# Designing a minibinder against a Mycobacteriales endoribonuclease

The target is an endoribonuclease from Mycobacteriales, and the sequence used here may be one domain of the protein.

Target sequence: MSKNWEEEYGYSNAVRSGDLLFCSGQVGLEADGSAPTDPTRQYDLAFETIGKLLAEHGAAPADLVELISFHVDFPQHMTEFMAAKARFQNGARPAWTAVGVAALGMPGVLVEVKATARIGGA

The site combines a helix, an exposed strand and neighbouring loops. The starting design is a 67-residue minibinder.

Starting sequence: SEEERVLAIAEAKADENERILEAAFRPPAEQGEDQAMTAQFLITVPLRDGGEVQVPVTRHIHVPAPQ

Backbone model:
């Protein structure tokens, strides 16, 4: 019974086009919908969410070709973000763009990460 | 001009932010690979007469692998 945001707001968490999987931006929230105040925890949750989305479509972090991350207070906490990214990528080296923004969709959200992967590739 | 002053301040703050990002790459020294990213900073600059503007500044950051 996955639904909620996709049905209510008319978008897909991921769209496949040819060999590419385009994921919508993901944020790091606890199960209760709140954003952790610890940046490392929030970043790991954001990547965990991306990892689950990739797995739902038969992909893994090794398949990443592009990451775009949107940050509040950029470049604050980037040491923590890069560490979380490295743990998640597990050796993958996608093209990476980081963008500073004034705000994200709800209070306390520090980052939103948009991923693109190649399905079935290395 | 005020525009020239604003751009100069934004570029200087982007230089500082670039150094912060370059320093953050240091922990993965054991990788032995080049590190690269594109960063778009959003720099807030106060105006002389009050208020502020936000200036986007893009930097391409490349840290070569140790030899």
């Amino acid at each position: 019974m996955s639904k909620n945001w996709e049905e209510e707001y008319g978008y897909s968490n991921a769209v496949r086009s040819g060999d590419l999987l385009f994921c919508s931006g993901q944020v790091g929230l606890e199960a209760d919908g709140s954003a952790p105040t610890d940046p490392t925890r929030q970043y790991d949750l954001a990547f965990e969410t991306i990892g689950k989305l990739l797995a739902e479509h038969g992909a893994a972090p090794a398949d990443l070709v592009e990451l775009i991350s949107f940050h509040v207070d950029f470049p604050q906490h980037m040491t923590e973000f890069m560490a979380a990214k490295a743990r998640f990528q597990n050796g993958a080296r996608p093209a990476w763009t980081a963008v500073g923004v004034a705000a994200l969709g709800m209070p306390g959200v520090l980052v939103e990460v948009k991923a693109t992967a190649r399905i079935g590739g290395a | 001009s005020e525009e020239e002053r604003v751009l100069a301040i934004a570029e200087a703050k982007a230089d500082e932010n670039e150094r912060i990002l370059e320093a953050a790459f240091r922990p993965p020294a054991e990788q032995g690979e080049d590190q690269a990213m594109t960063a778009q900073f959003l720099i807030t600059v106060p105006l002389r007469d009050g208020g502020e503007v936000q200036v986007p500044v893009t930097r391409h950051i490349h840290v070569p692998a140790p030899q």

The binder's first strand pairs with the target strand running from Trp96 to Gly100, while its first helix lies against target Phe74, Pro75, Met78 and Met82. All structures and effects on binding are estimates from structure prediction, not measurements. Every substitution is in the binder, and each mutant is compared with the parent sequence, meaning the best design up to that point.

## 1. Methionine 37 to glutamine

With methionine 37 changed to glutamine, the binder is predicted to bind far worse. In the parent sequence, this strand residue rests on target Trp96 and Ala98, whereas the mutant cannot be placed reliably. Glutamine has similar reach, but its polar amide probably suits that hydrophobic surface poorly.

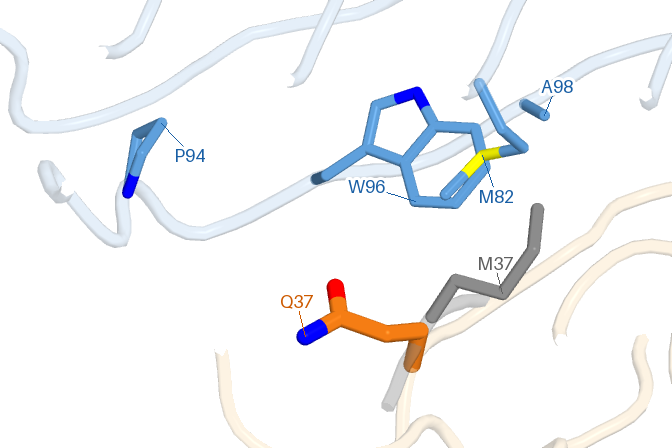
Methionine 37 to glutamine near target Met82, Trp96 and Ala98, with the old side chain gray, the new one orange and target residues blue. These views use one predicted model apiece and draw its polar contacts as dashes; some don't hold up in repeat predictions, and the text doesn't count them.

## 2. Alanine 39 to valine

For the alanine 39 to valine mutant, the modelled interface binds much worse. Binder Ala39 touches target Phe74 from the middle of the paired strand, and with valine no dependable complex emerges. Valine normally suits strands, so lack of room is a likely cause.

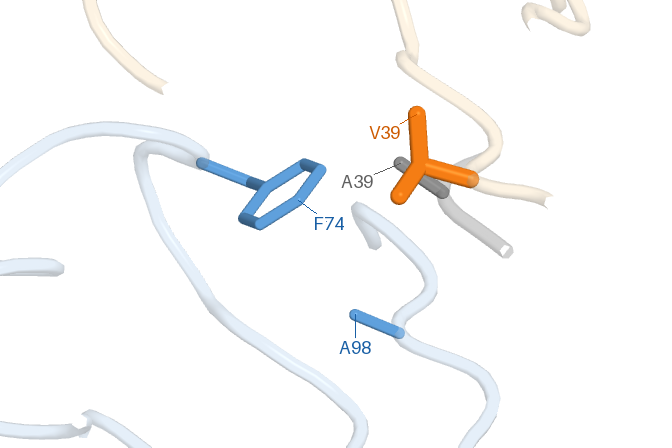
Alanine 39 to valine, with target Phe74 and Ala98.

## 3. Phenylalanine 41 to tyrosine

Changing phenylalanine 41 to tyrosine seems to diminish predicted affinity. Either ring reaches from the strand to target Phe74, but in the mutant, binder Ile20 and Leu21 lose target Pro75, and binder Met37 loses target Ala98. Accommodating the hydroxyl may shift the binder slightly.

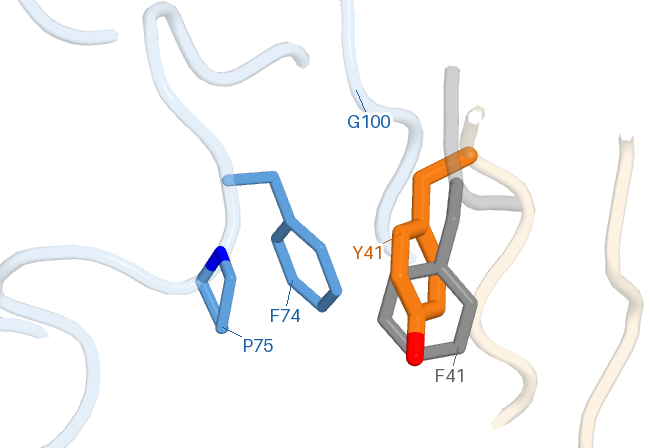
Phenylalanine 41 to tyrosine, with target Phe74, Pro75 and Gly100.

## 4. Alanine 39 to aspartate

The computed interaction between the target and the alanine 39 to aspartate mutant suffers badly. Its position on the target becomes uncertain. Aspartate is larger than alanine and would bring a charge against target Phe74, probably adding the cost of shedding water to that of crowding.

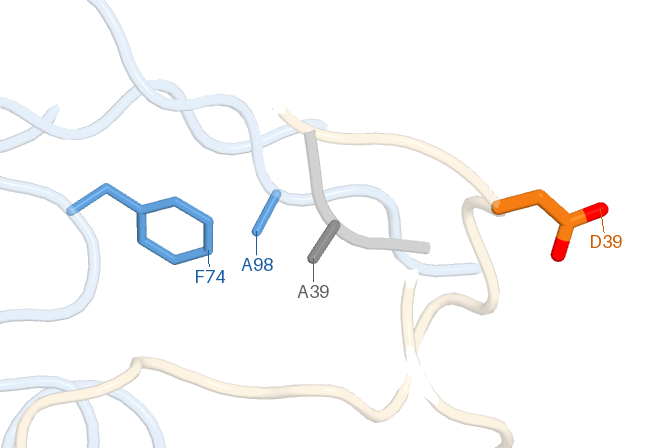
Alanine 39 to aspartate, laid onto the earlier design's pose, with target Phe74 and Ala98.

## 5. Methionine 37 to glutamate

For methionine 37 to glutamate, the predicted result is a large loss relative to the parent sequence. As with glutamine, no convincing arrangement is found. Both results suggest that target Trp96 and Ala98 need nonpolar cover, which length alone does not supply.

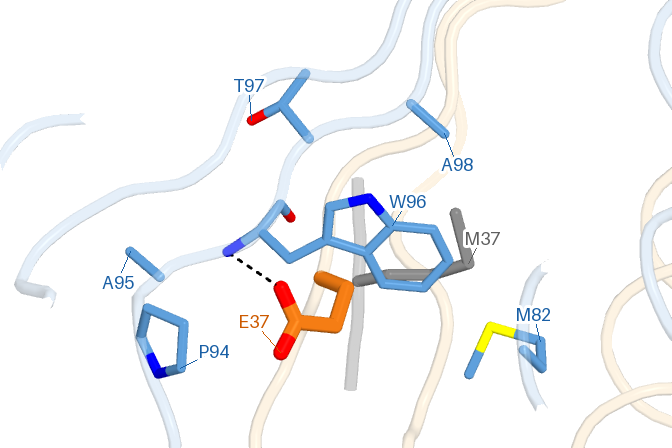
Methionine 37 to glutamate, with target Met82 and Pro94 through Ala98.

## 6. Alanine 39 to isoleucine

As for alanine 39 to isoleucine, the binder is expected to bind far worse. The mutant has no reliable docking position. Since nonpolar and charged replacements both fare poorly, the space beside target Phe74 probably holds little more than a methyl group.

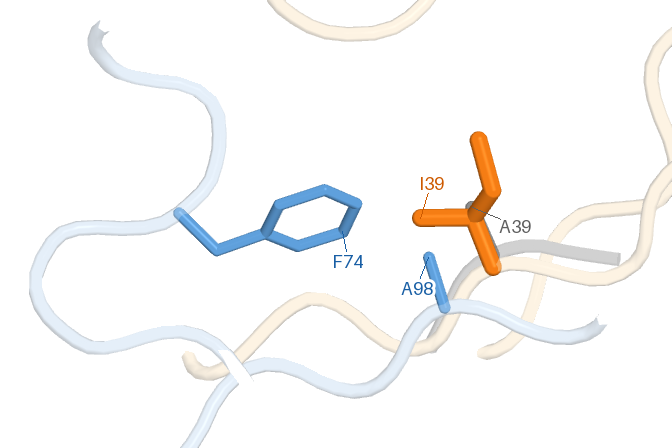
Alanine 39 to isoleucine, laid onto the earlier design's pose, with target Phe74 and Ala98.

## 7. Glutamate 33 to glutamine, glutamine 40 to leucine, phenylalanine 41 to isoleucine

With glutamate 33 to glutamine, glutamine 40 to leucine and phenylalanine 41 to isoleucine, the modelled interface binds much worse. The original residues contact target Arg93, the target strand and target Phe74, respectively. The mutant, which gives up both a charge and an aromatic ring, yields no trustworthy complex, and the causes cannot be separated.

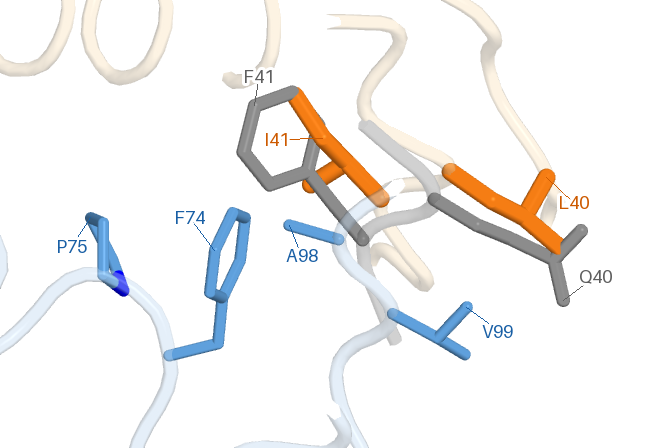
Glutamine 40 to leucine and phenylalanine 41 to isoleucine, with target Phe74, Pro75, Ala98 and Val99.

## 8. Threonine 38 to methionine

Substituting threonine 38 to methionine appears to lower computed affinity. Binder Thr38 forms backbone hydrogen bonds with target Trp96 and Ala98 and leans on target Thr97, but the mutant's placement is uncertain. Threonine's branched side chain favors an extended backbone, so it may steady the pairing better than methionine does.

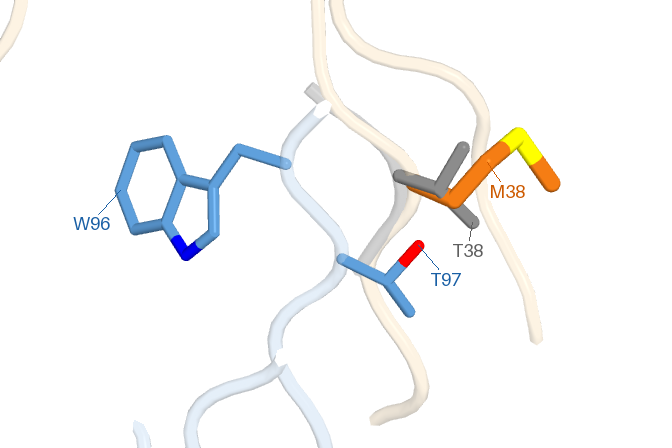
Threonine 38 to methionine, with target Trp96 and Thr97.

## 9. Alanine 24 to isoleucine, alanine 36 to serine, proline 64 to glutamate

When alanine 24 to isoleucine, alanine 36 to serine and proline 64 to glutamate are combined, the predicted interaction benefits. On the binder helix, Ala24 reaches only target Met82, while Ile24 also meets target Met78 and Thr79. Binder position 36 only grazes target Trp96 before and after, and loop position 64 makes no consistent contact.

The wider hydrophobic packing is a plausible explanation, although no mutant isolates it. All three substitutions enter the parent sequence.

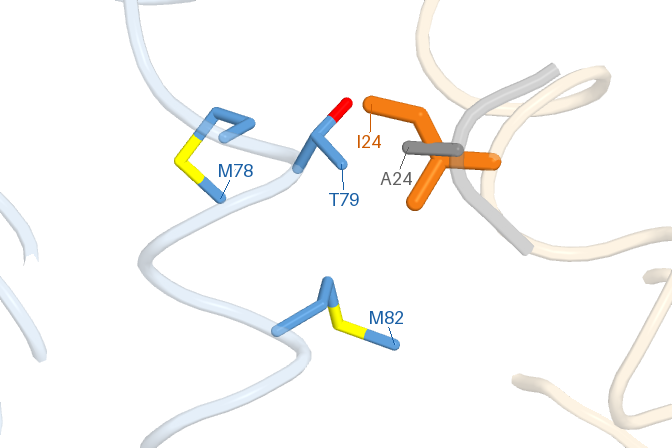
Alanine 24 to isoleucine, with target Met78, Thr79 and Met82.

## 10. Aspartate 34 to glycine, alanine 39 to glutamate, glutamine 54 to methionine

For aspartate 34 to glycine, alanine 39 to glutamate and glutamine 54 to methionine, the computed result is a steep loss. No credible complex results. In the parent sequence, the backbone of binder Asp34 hydrogen-bonds to target Arg93, and binder Gln54 just brushes target Ala102. Glutamate beside target Phe74 is a natural suspect given the earlier position 39 mutants, but glycine could also loosen the loop.

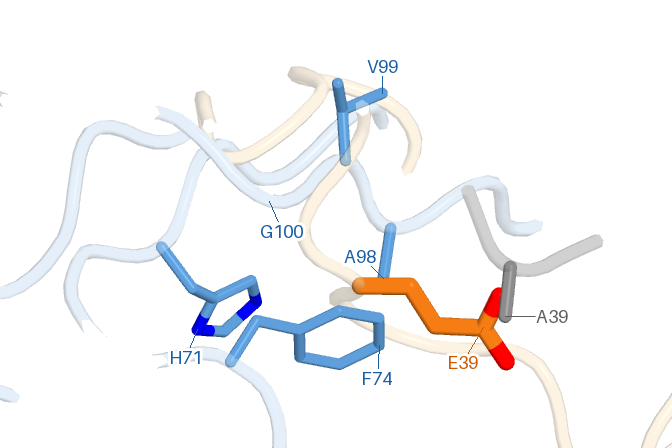
Alanine 39 to glutamate, laid onto the earlier design's pose, with target His71, Phe74 and Ala98 through Gly100.

## 11. Leucine 21 to phenylalanine

With leucine 21 changed to phenylalanine, the binder ends up with weaker predicted binding. Leucine sits on the binder helix against target Pro75 and Met78. The ring keeps Met78, leaves Pro75 and reaches target Phe74, Met82 and Trp96. Touching more residues need not mean fitting better, and the rigid ring may be too bulky here.

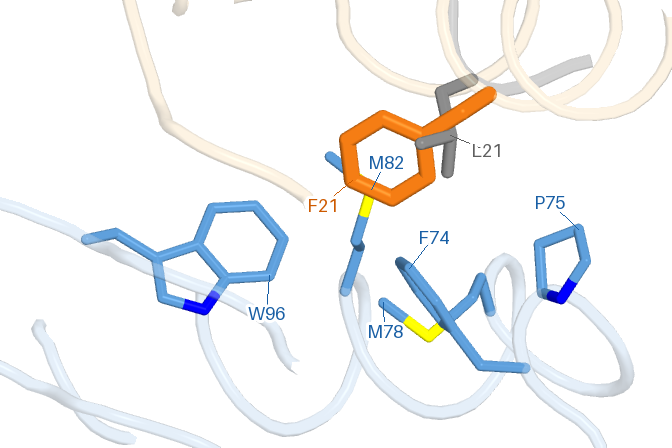
Leucine 21 to phenylalanine, with target Phe74, Pro75, Met78, Met82 and Trp96.

## 12. Glutamine 40 to leucine

For the glutamine 40 to leucine mutant, the interface is expected to bind worse. Both residues make backbone hydrogen bonds with target Ala98 and Gly100 and lie against target Val99, so the contacts do not explain the decline.

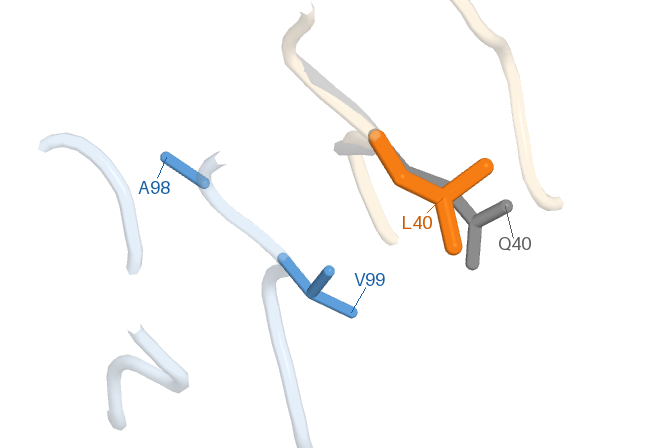
Glutamine 40 to leucine, with target Ala98 and Val99.

## 13. Proline 28 to tyrosine

Changing proline 28 to tyrosine seems to enhance predicted affinity greatly. Proline, late in the binder helix, has no lasting contact with the target. Tyrosine lies across target Met82 and Ala86 and hydrogen-bonds to the backbone of target Ala83. Its ring probably helps by covering unused hydrophobic surface, and removing proline may also ease the helix. Tyr28 joins the parent sequence.

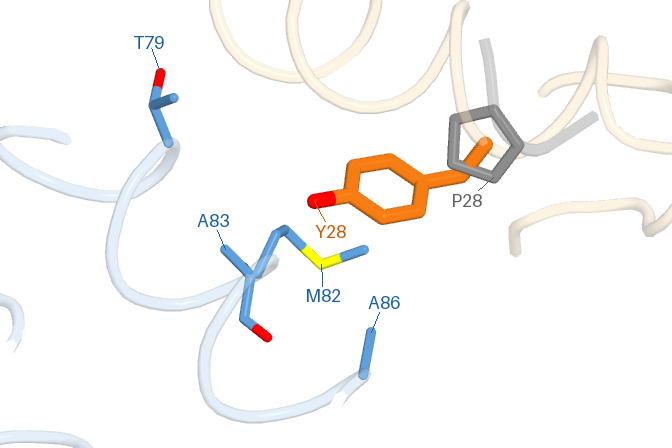
Proline 28 to tyrosine, with target Thr79, Met82, Ala83 and Ala86.

## 14. Leucine 21 to phenylalanine, with Tyr28 present

With leucine 21 to phenylalanine in the updated parent sequence, the modelled interaction suffers heavily. This time the ring retains leucine's contacts with target Pro75 and Met78 and adds target Phe74. The contacts alone do not explain the loss, but a decline in both backgrounds suggests that leucine's shape fits better.

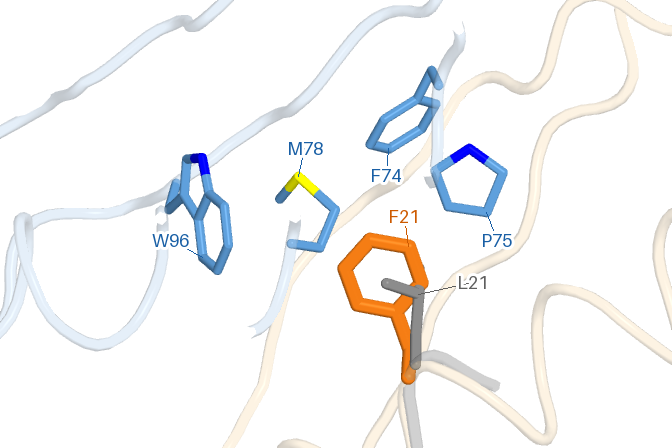
Leucine 21 to phenylalanine, with target Phe74, Pro75, Met78 and Trp96.

## 15. Phenylalanine 25 to tyrosine

For phenylalanine 25 to tyrosine, the prediction is a loss relative to the parent sequence. Both rings extend from the binder helix to target Met82 and Trp96, but binder Leu42 loses its contact with target Gly100. The hydroxyl may add unwelcome bulk and polarity to a hydrophobic patch.

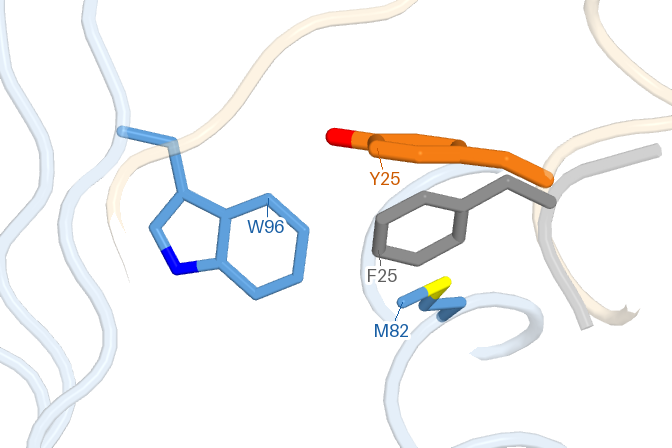
Phenylalanine 25 to tyrosine, with target Met82 and Trp96.

## 16. Tyrosine 28 to tryptophan, methionine 37 to lysine, alanine 39 to isoleucine

As for tyrosine 28 to tryptophan, methionine 37 to lysine and alanine 39 to isoleucine, the binder is predicted to bind far worse. It has no well-defined placement. Isoleucine at 39 is already damaging alone, and lysine would put a charge by target Trp96, so this says little about tryptophan at 28.

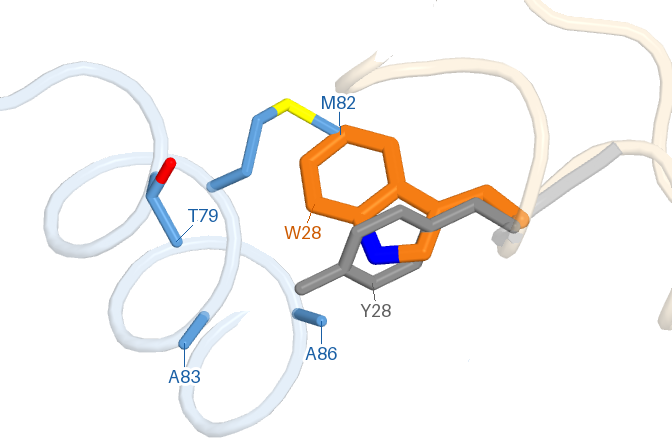
Tyrosine 28 to tryptophan, laid onto the earlier design's pose, with target Thr79, Met82, Ala83 and Ala86.

## 17. Tyrosine 28 to asparagine, leucine 42 to lysine, glutamine 54 to methionine

With tyrosine 28 to asparagine, leucine 42 to lysine and glutamine 54 to methionine, the computed interface binds much worse. No reliable complex is found. The mutant removes the ring over target Met82 and puts a charge where binder Leu42 covers target Gly100, Val101 and Ala102. Either could matter, and the effect at the more peripheral position 54 is unknown.

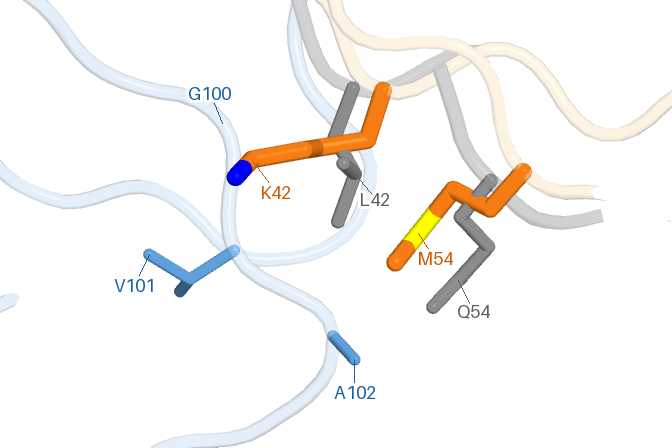
Leucine 42 to lysine and glutamine 54 to methionine, with target Gly100, Val101 and Ala102.

## 18. Tyrosine 28 to methionine, glutamate 33 to tryptophan, phenylalanine 41 to glutamine

Together, tyrosine 28 to methionine, glutamate 33 to tryptophan and phenylalanine 41 to glutamine seem to cut predicted affinity sharply. The mutant cannot be docked with confidence. It loses the rings that meet target Met82 and Phe74, along with the acidic residue beside target Arg93, so no single substitution can be blamed.

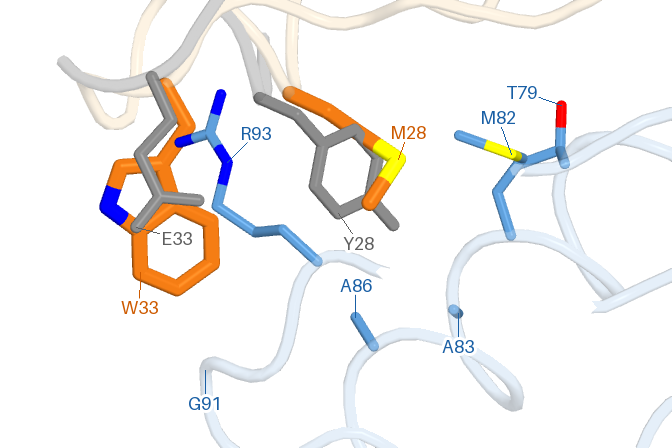
Tyrosine 28 to methionine and glutamate 33 to tryptophan, with target Thr79, Met82, Ala83, Ala86, Gly91 and Arg93.

## 19. Phenylalanine 25 to leucine

The modelled interaction between the target and the phenylalanine 25 to leucine mutant benefits. Leucine keeps target Met82 but gives up target Trp96, and binder Met37 loses target Ala98. These lost contacts do not explain a gain. Alongside the tyrosine result, however, it suggests that a smaller nonpolar side chain lets the helix settle more comfortably. Leu25 is carried forward.

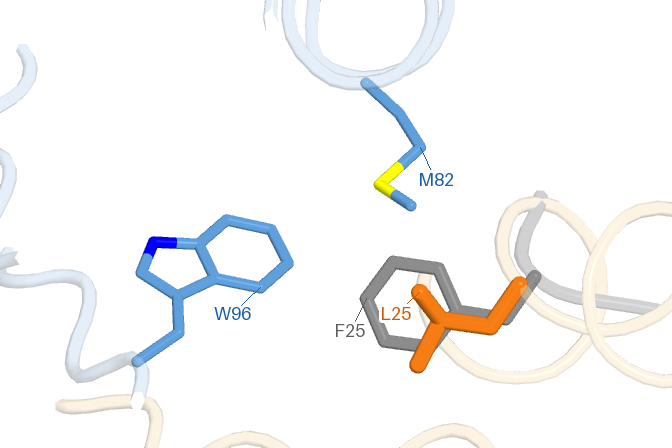
Phenylalanine 25 to leucine, with target Met82 and Trp96.

## The final design and what the target favors

The best design is this last mutant, which carries Ile24, Leu25, Tyr28, Ser36 and Glu64 and is predicted to bind far better than the starting design.

Final sequence: SEEERVLAIAEAKADENERILEAILRPYAEQGEDQSMTAQFLITVPLRDGGEVQVPVTRHIHVEAPQ

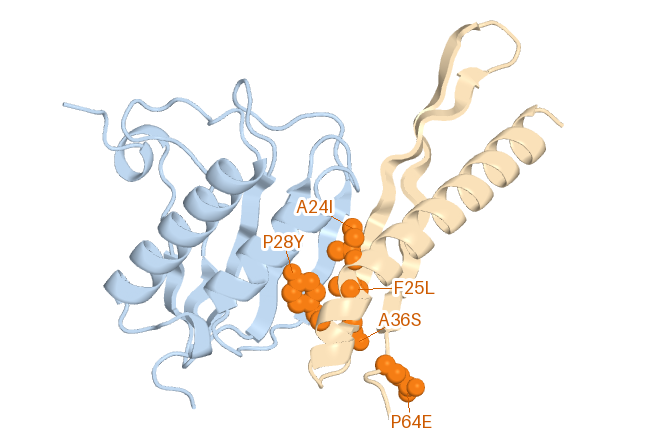
The whole final complex, with the target pale blue, the binder pale orange and side chains that differ from the start shown as orange spheres.

The predictions favor a binder strand whose Thr38 and Gln40 pair through the backbone with target Trp96, Ala98 and Gly100. Along that strand, they favor nonpolar Met37 on target Trp96, and small Ala39 and aromatic Phe41 against target Phe74. Binder Leu42 on target Val101, and binder Glu33 and Asp34 at target Arg93, persist in the final complex, though none is tested alone.

On the binder helix, the predictions favor leucines at 21 and 25, with Ile24, introduced as part of a group, spanning target Met78, Thr79 and Met82. Tyrosine at 28 gives the largest predicted gain. Its packing on target Met82 and Ala86 remains in the final complex, while its hydrogen bond is no longer seen.

The predictions argue against anything larger than alanine at binder position 39, polar or charged residues at 37, phenylalanine at 21, tyrosine at 25 or 41, methionine at 38 and leucine at 40.